The target was a DUF4258 domain-containing protein, possibly a single domain of it, with the sequence: MDVILTDHARFEIQRRGIEEADIVAVINRPQQRIPSLKGRTILQSKYFDKTEGKEMLLRIIGKESPKQFIVITAYKTSKVEKYWVKEAKK

The starting binder was a nanobody, numbered here sequentially rather than by an antibody scheme: QVQLVESGGGLVQAGGSLRLSCAASRSIPIVVIMGWYRQAPGKQRELVADIITLGRDRYADSVKGRFTIARDNAKNTAYLQMNSLKPEDTAVYYCNALVYSRITRKLWGQGTQVTVSS

Structure prediction before any mutation:
């Protein structure tokens, strides 16, 4: 699956201190895949952030097709519990 | 062009060890994922192990505890230490890398044969 970062998305990611390689890593191996509004998909993974010194969540919002993922935006957050989807019960 | 070069395969008795190496033929921009797949005759290619920049490294269940993957980022080189080898580990082992600069690109090695005799 090809990963497409627009110039706008690339600028936002750089401003937020997110490595493009980490975006590509999460898109290729997301811990969670969540459908979103307007045909968007959220790909997200927990990781240990060395700068913040704690566990964080990297969230990537984009449009997924069989051949590519177009990144609309991405951000990292310490509010892991707010966004983490818990395993569904029986 | 960037190529992946595998080495370290061969013939070994069951219970033995081998260490595979995979090196890029020249500097590559950013290696996101690096690892090995294997293919035995009549079977589909399967993941053996890989190492990723963000996330958890992966191991096939059949190799957990016996194989260890490591990466030297300065040399763009990955190593697969294979211990306690079994005849069912016999396969062609292919190095694989996912690299990124402006787009993602998958690179494959030529494959190296590993044969484990009983």
């Amino acid at each position: 699956m090809d990963v497409i970062l627009t110039d706008h998305a690339r600028f936002e990611i750089q401003r937020r201190g997110i490595e493009e390689a980490d975006i590509v890593a999460v898109i290729n191996r997301p811990q969670q895949r969540i459908p979103s509004l307007k045909g968007r998909t959220i790909l997200q993974s927990k990781y240990f952030d060395k700068t913040e010194g704690k566990e964080m969540l990297l969230r990537i919002i984009g449009k997924e097709s069989p051949k590519q993922f177009i990144v609309i935006t991405a951000y990292k957050t310490s509010k892991v519990e707010k966004y983490w989807v818990k395993e569904a019960k029986k | 062009q960037v190529q992946l070069v595998e080495s370290g395969g061969g013939l070994v008795q069951a219970g033995g060890s081998l260490r595979l190496s995979c090196a890029a033929s020249r500097s590559i921009p950013i290696v996101v994922i690096m690892g090995w797949y294997r293919q035995a005759p009549g079977k589909q290619r399967e993941l053996v192990a890989d190492i990723i920049t963000l996330g958890r490294d992966r191991y096939a269940d059949s190799v957990k505890g016996r194989f260890t993957i490591a990466r030297d980022n300065a040399k763009n080189t990955a190593y697969l230490q294979m211990n306690s080898l079994k005849p069912e580990d016999t396969a062609v082992y292919y190095c694989n890398a996912l690299v990124y600069s402006r787009i993602t690109r998958k690179l494959w090695g030529q494959g190296t044969q590993v044969t484990v005799s009983s």

The site centred on a target helix running through E20, A21, D22, V24, A25, V26 and N28, flanked by R29, Y47 and the N-terminal residues. Binder V32 in CDR1 lay on A21, V24 and A25. CDR2 addressed the target's D22, A25, R29 and Y47, while CDR3 reached V3, R10, E20, V24 and N28. All structures and effects on binding described here came from computational prediction, not laboratory experiment. Every mutation was in the binder, and each mutant was built on and compared with the working design, the best obtained up to that point.

I30M+D50E was predicted to come out level with the working design and was not retained. In CDR1, M30 rested on target A21, which isoleucine had only grazed. In CDR2, E50 preserved the salt bridge to target R29, suggesting that either acid could serve, although some packing by binder I52, R58 and T104 was lost.

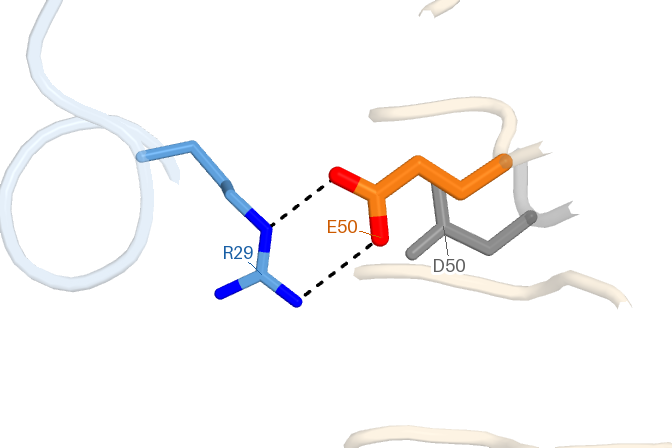
D50E beside target R29, with the old side chain in gray, the new in orange and target residues in blue. Only one of the repeated predictions is pictured each time, with dashes for its possible hydrogen bonds; the discussion ignores those that don't recur across predictions.

Y100H+R102Y+T104Y, all in CDR3, made predicted binding far worse, and no reliable complex emerged. Binder Y100 had hydrogen-bonded to target R10 and E20, R102 had merely brushed R10, and T104 had lain against V3 and V24. Histidine may have lacked the reach of tyrosine, or a ring at 104 may have been too bulky.

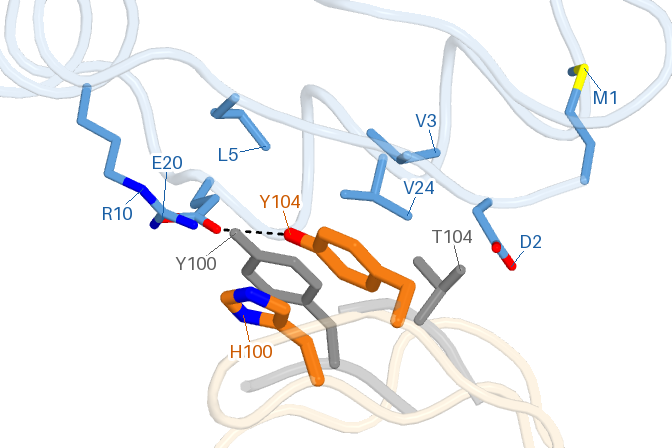
T104Y and Y100H with target residues including V3, R10, E20 and V24.

With D50V+T104Y, the nanobody was expected to bind far more loosely, again without a dependable placement. Valine could not supply the charge that had paired with target R29, but the recurring tyrosine at 104 was an equally plausible cause.

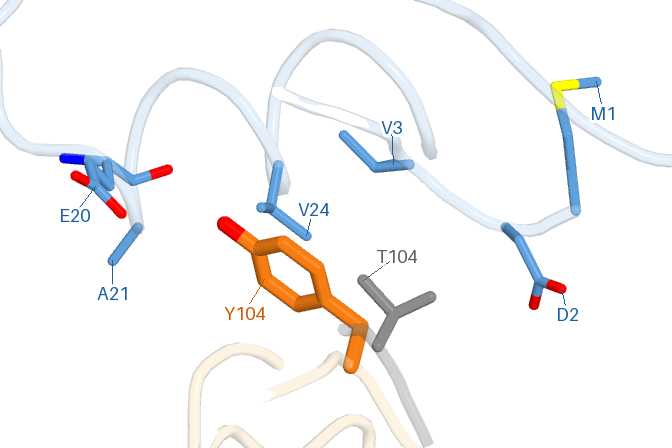
T104Y, laid onto the working design's pose, near target M1, D2, V3 and V24.

L54F+Y100E was predicted to fall far behind, with no credible docked structure. Binder L54 in CDR2 had fitted against target D22 and Y47, where phenylalanine may have been too large. Glutamate at 100 would also have brought a negative charge towards target E20.

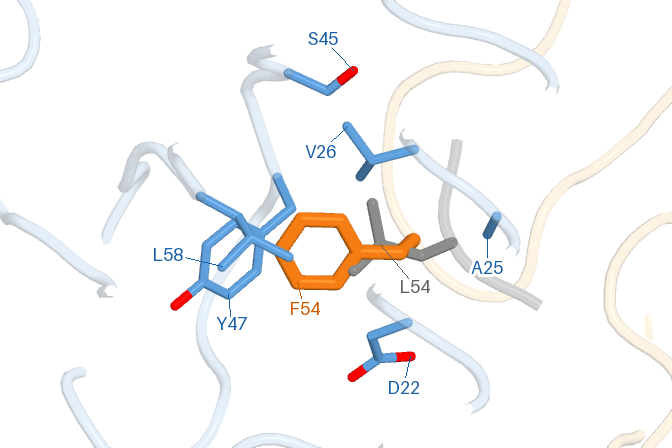
L54F with target residues including D22, V26 and Y47.

I52L+R102G+T104V left modelled binding essentially unchanged and was set aside. Leucine covered target A25 and R29 as isoleucine had, while G102 and V104 made only glancing contacts. Binder T53 gained a hydrogen bond to target D22 and binder R56 engaged R29 and Q31, perhaps offsetting the loss of the bond between Y100 and target E20.

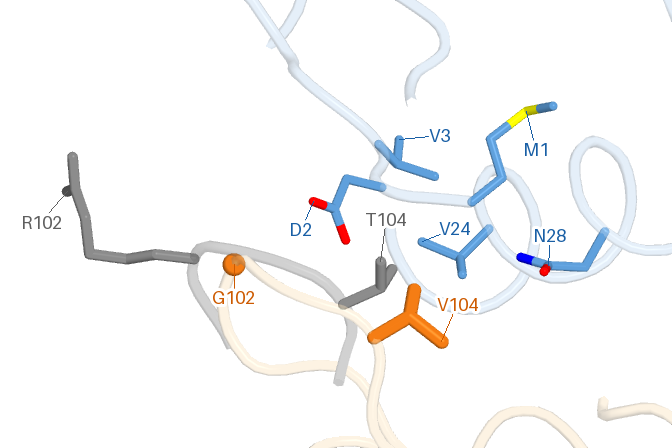
T104V and R102G near target M1, D2, V3, V24 and N28.

For I30H+I52Y+R58E, the prediction was much looser binding, and the complex could not be placed with confidence. Binder R58 had lain against target R29 despite their like charges, so glutamate might have seemed a natural partner. Any such benefit may have been outweighed by tyrosine crowding the space that I52 had occupied over target A25; the effect of H30, at the fringe, was unknown.

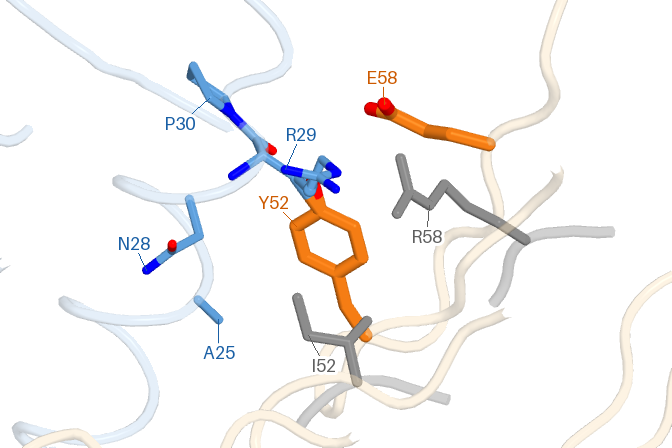
I52Y and R58E near target A25, N28 and R29.

I52L+R56V+D57T was predicted to come out ahead and became the working design. L52 added target V26 to its contacts with A25 and R29. Whereas R56 had scarcely reached R29, V56 formed a backbone hydrogen bond to it and packed against target Y47; position 57 remained peripheral. Binder I33, T53 and I103 also engaged target A25, D22 and D2, respectively. Removing a positive charge near R29 may have helped CDR2 settle, although no mutation was isolated.

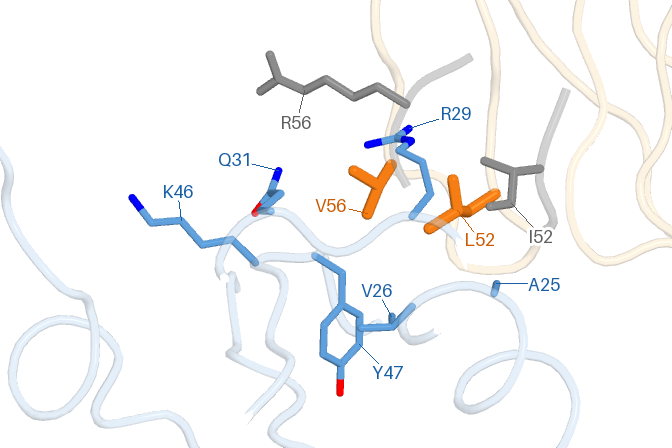
I52L and R56V with target residues including A25, V26, R29 and Y47.

L52N+L54V+R58Y weakened predicted binding greatly. N52 kept target A25 but lost V26 and R29, and binder V56 left Y47. V54 and Y58 retained their predecessors' partners, so the likeliest explanation was a polar amide replacing leucine on a largely nonpolar patch.

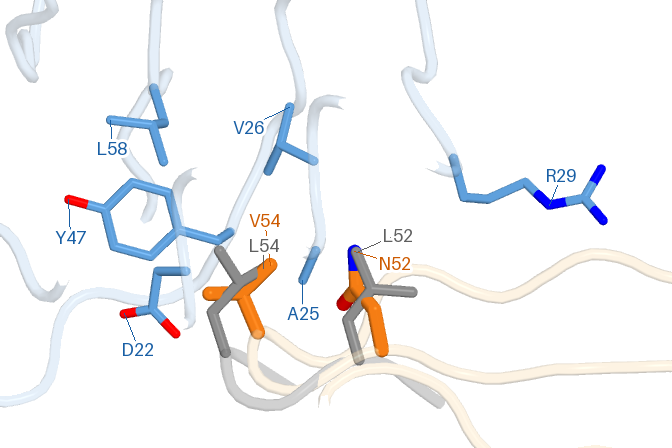
L54V and L52N near target D22, A25, V26, R29 and Y47.

The mutant Y100D+I103T+T104N was modelled as a much looser binder. D100 lost tyrosine's contacts with target E20 and V24, and T103 no longer lay on D2, while N104 kept threonine's hydrogen bond to the M1 backbone. A short acid near E20 was probably a poor substitute for a ring that had covered V24.

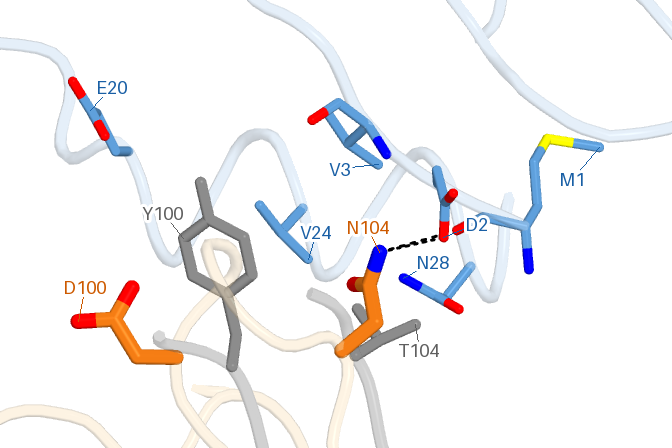
T104N and Y100D near target M1, D2, E20 and V24.

V32M+T53H+V56E was expected to trail far behind and yielded no trustworthy pose. Binder V32 had sat on target A21, V24 and A25, and T53 had hydrogen-bonded to D22, so larger residues may have held the helix away. Glutamate also replaced the nonpolar side chain that had met target Y47.

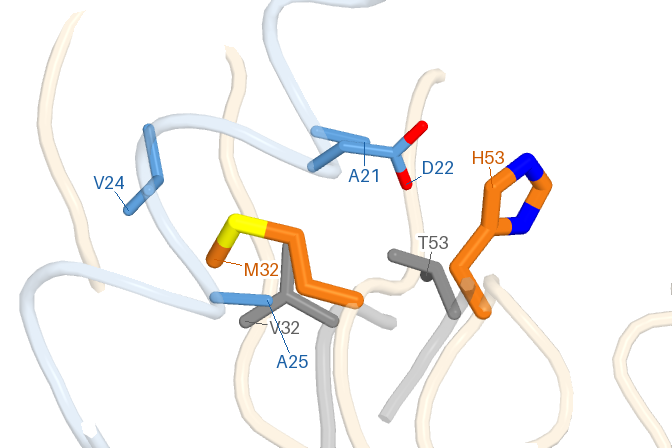
V32M and T53H against target A21, D22, V24 and A25.

L54I+T104I made the computed binding worse. I54 still met target D22 and Y47. I104 exchanged the hydrogen bond to target M1 for a backbone bond to D2 and packing on V24, while binder I103 lost its contact with D2. These changes did not clearly explain the decline.

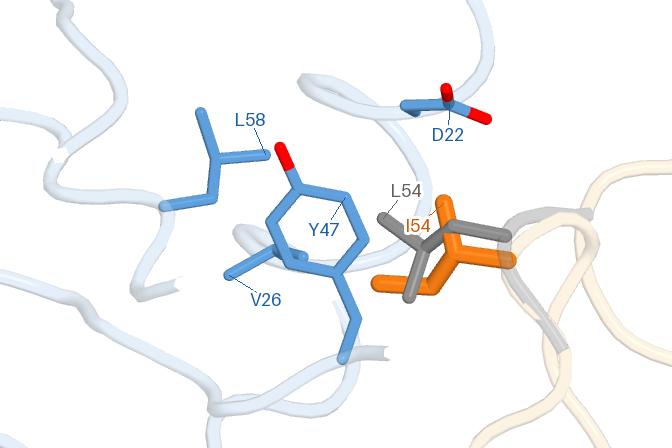
L54I beside target D22, V26 and Y47.

V32P+T53S gave tighter predicted binding, and both mutations were carried forward. Proline covered the same target A21, V24 and A25 as valine and may have stiffened CDR1. Serine kept the hydrogen bond to D22 and added one to the A21 backbone. Binder L54 gained a backbone bond to D22 and took over V26 from L52, consistent with compact residues allowing a closer fit.

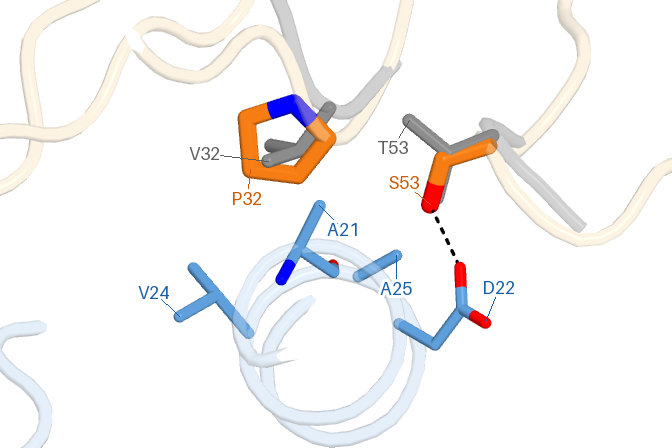
V32P and T53S against target A21, D22, V24 and A25.

P32N+I33V+S53F was predicted to finish far behind, and its position on the target was unresolved. It put a polar residue on the nonpolar helix face, shortened the side chain touching target A25, and replaced the hydroxyl bonded to A21 and D22 with a bulky ring. Any of these could have contributed.

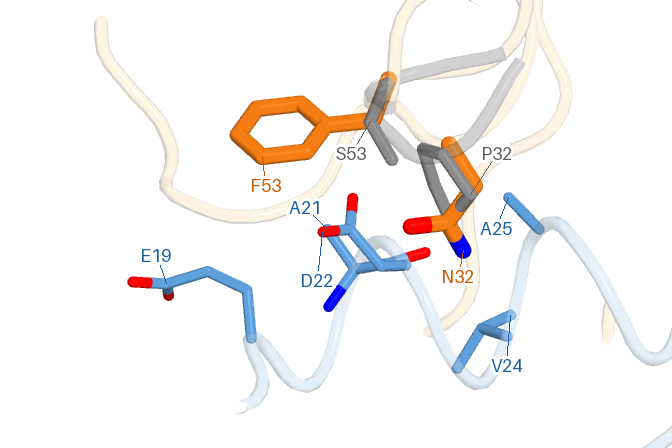
P32N and S53F, laid onto the working design's pose, near target A21, D22, V24 and A25.

S53E+R58D reduced predicted binding sharply and gave no convincing complex. Glutamate at 53 would have faced target D22 with a like charge instead of a hydrogen-bond donor. As before, an acid at 58 did not rescue the mutant, despite the nearby target R29.

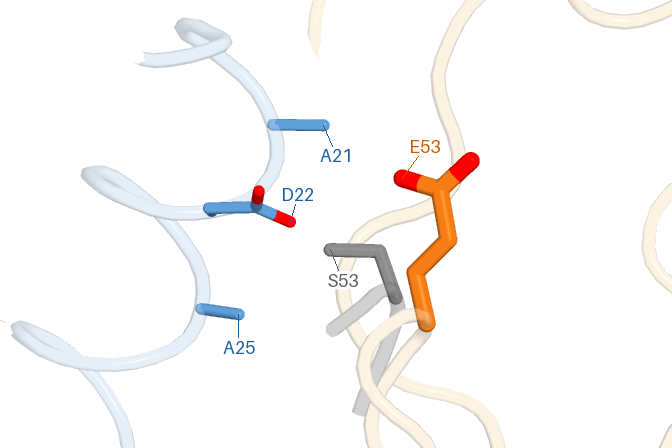
S53E near target A21, D22 and A25.

With L54I+I103T, the nanobody was predicted to bind more tightly, and this became the working design. The contacts did not account for the gain. I54 stayed on target D22 and Y47 but lost V26 and the backbone bond, T103 only skimmed D2, and binder V56 and Y100 parted from target Y47 and E20, respectively. Both mutations had appeared in poorer mutants, so their effects probably depended on the accompanying residues.

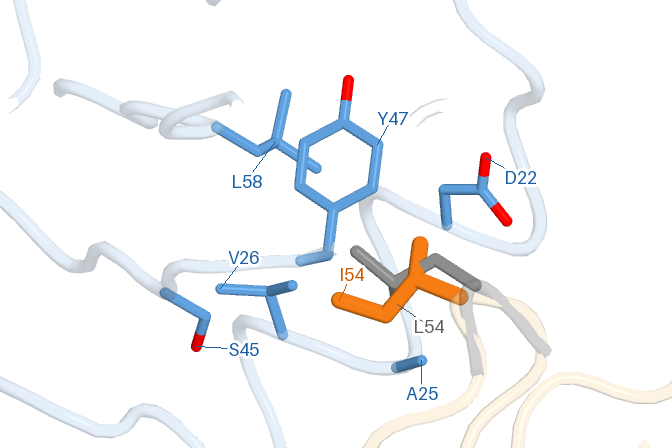
L54I with target residues including D22, A25, V26 and Y47.

P32G+L98F was expected to come out far behind. Glycine hardly reached target A21, V24 and A25, and phenylalanine in CDR3 did not maintain leucine's contact with N28. New packing by binder I30, S53 and Y100 apparently could not compensate for these losses along the helix.

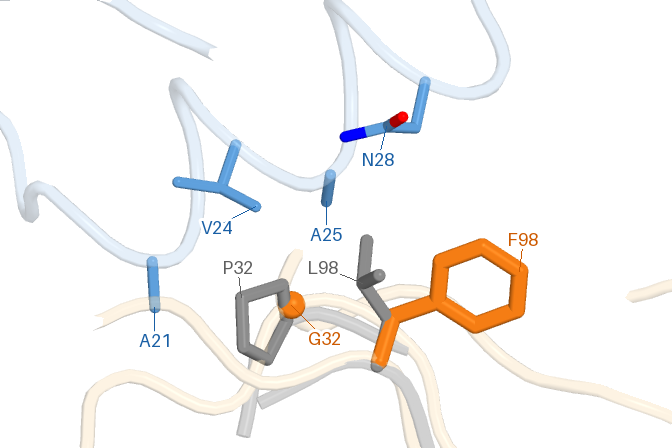
P32G and L98F near target A21, V24, A25 and N28.

S53I+T104A made predicted binding worse. I53 lay against target A21 and D22 without serine's hydrogen bond, and A104 gave up threonine's bonds to D2, only brushing M1. Binder I33, L52 and V56 gained packing, but the loss of two hydroxyls beside target acids probably mattered more.

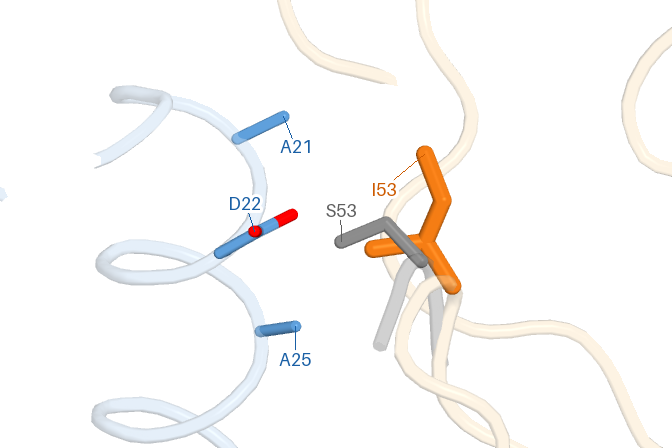
S53I against target A21, D22 and A25.

The best design overall therefore carried V32P+I52L+T53S+L54I+R56V+D57T+I103T. Its modelled interface was confident, and it was predicted to bind far better than the starting nanobody.

Its sequence was: QVQLVESGGGLVQAGGSLRLSCAASRSIPIVPIMGWYRQAPGKQRELVADILSIGVTRYADSVKGRFTIARDNAKNTAYLQMNSLKPEDTAVYYCNALVYSRTTRKLWGQGTQVTVSS

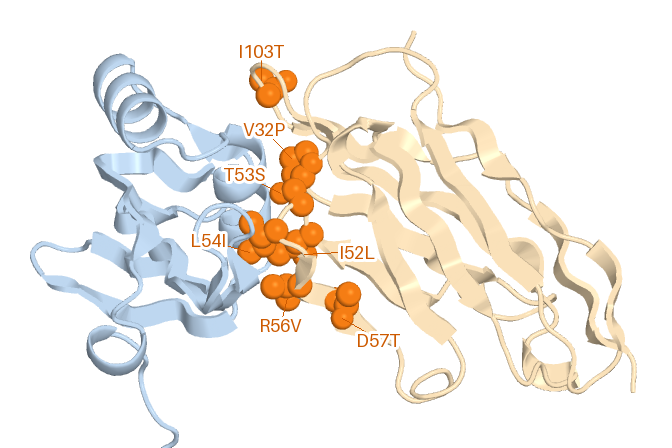
The final complex, with the target in pale blue, the binder in pale orange and side chains differing from the start as orange spheres.

Because mutations were always combined, preferences at single positions remained inferences. The predictions favoured nonpolar cover of the target helix: a compact proline at binder position 32 over A21, V24 and A25, aliphatic residues at 33 and 52 over A25 and R29, and leucine or isoleucine at 54 against D22 and Y47. They also favoured keeping L98 on target N28 and Y100 on V24, whereas the hydrogen bond from Y100 to E20 appeared dispensable. Valine at 56 accompanied a gain, although its contact with Y47 did not persist.

Around this core, the predictions favoured a small hydroxyl at binder position 53 for target D22, an acid at 50 for R29, and threonine at 104 for D2, although valine there was tolerated in one mutant. They argued against bulky residues at 32, 53 and 104, aromatic ones at 52 and 54, glycine at 32, asparagine at 32 or 52, and acids at 53 or 100, which faced the target's own acids. Binder R58 stayed beside target R29 despite the like charge, and no mutant that replaced it was predicted to bind better.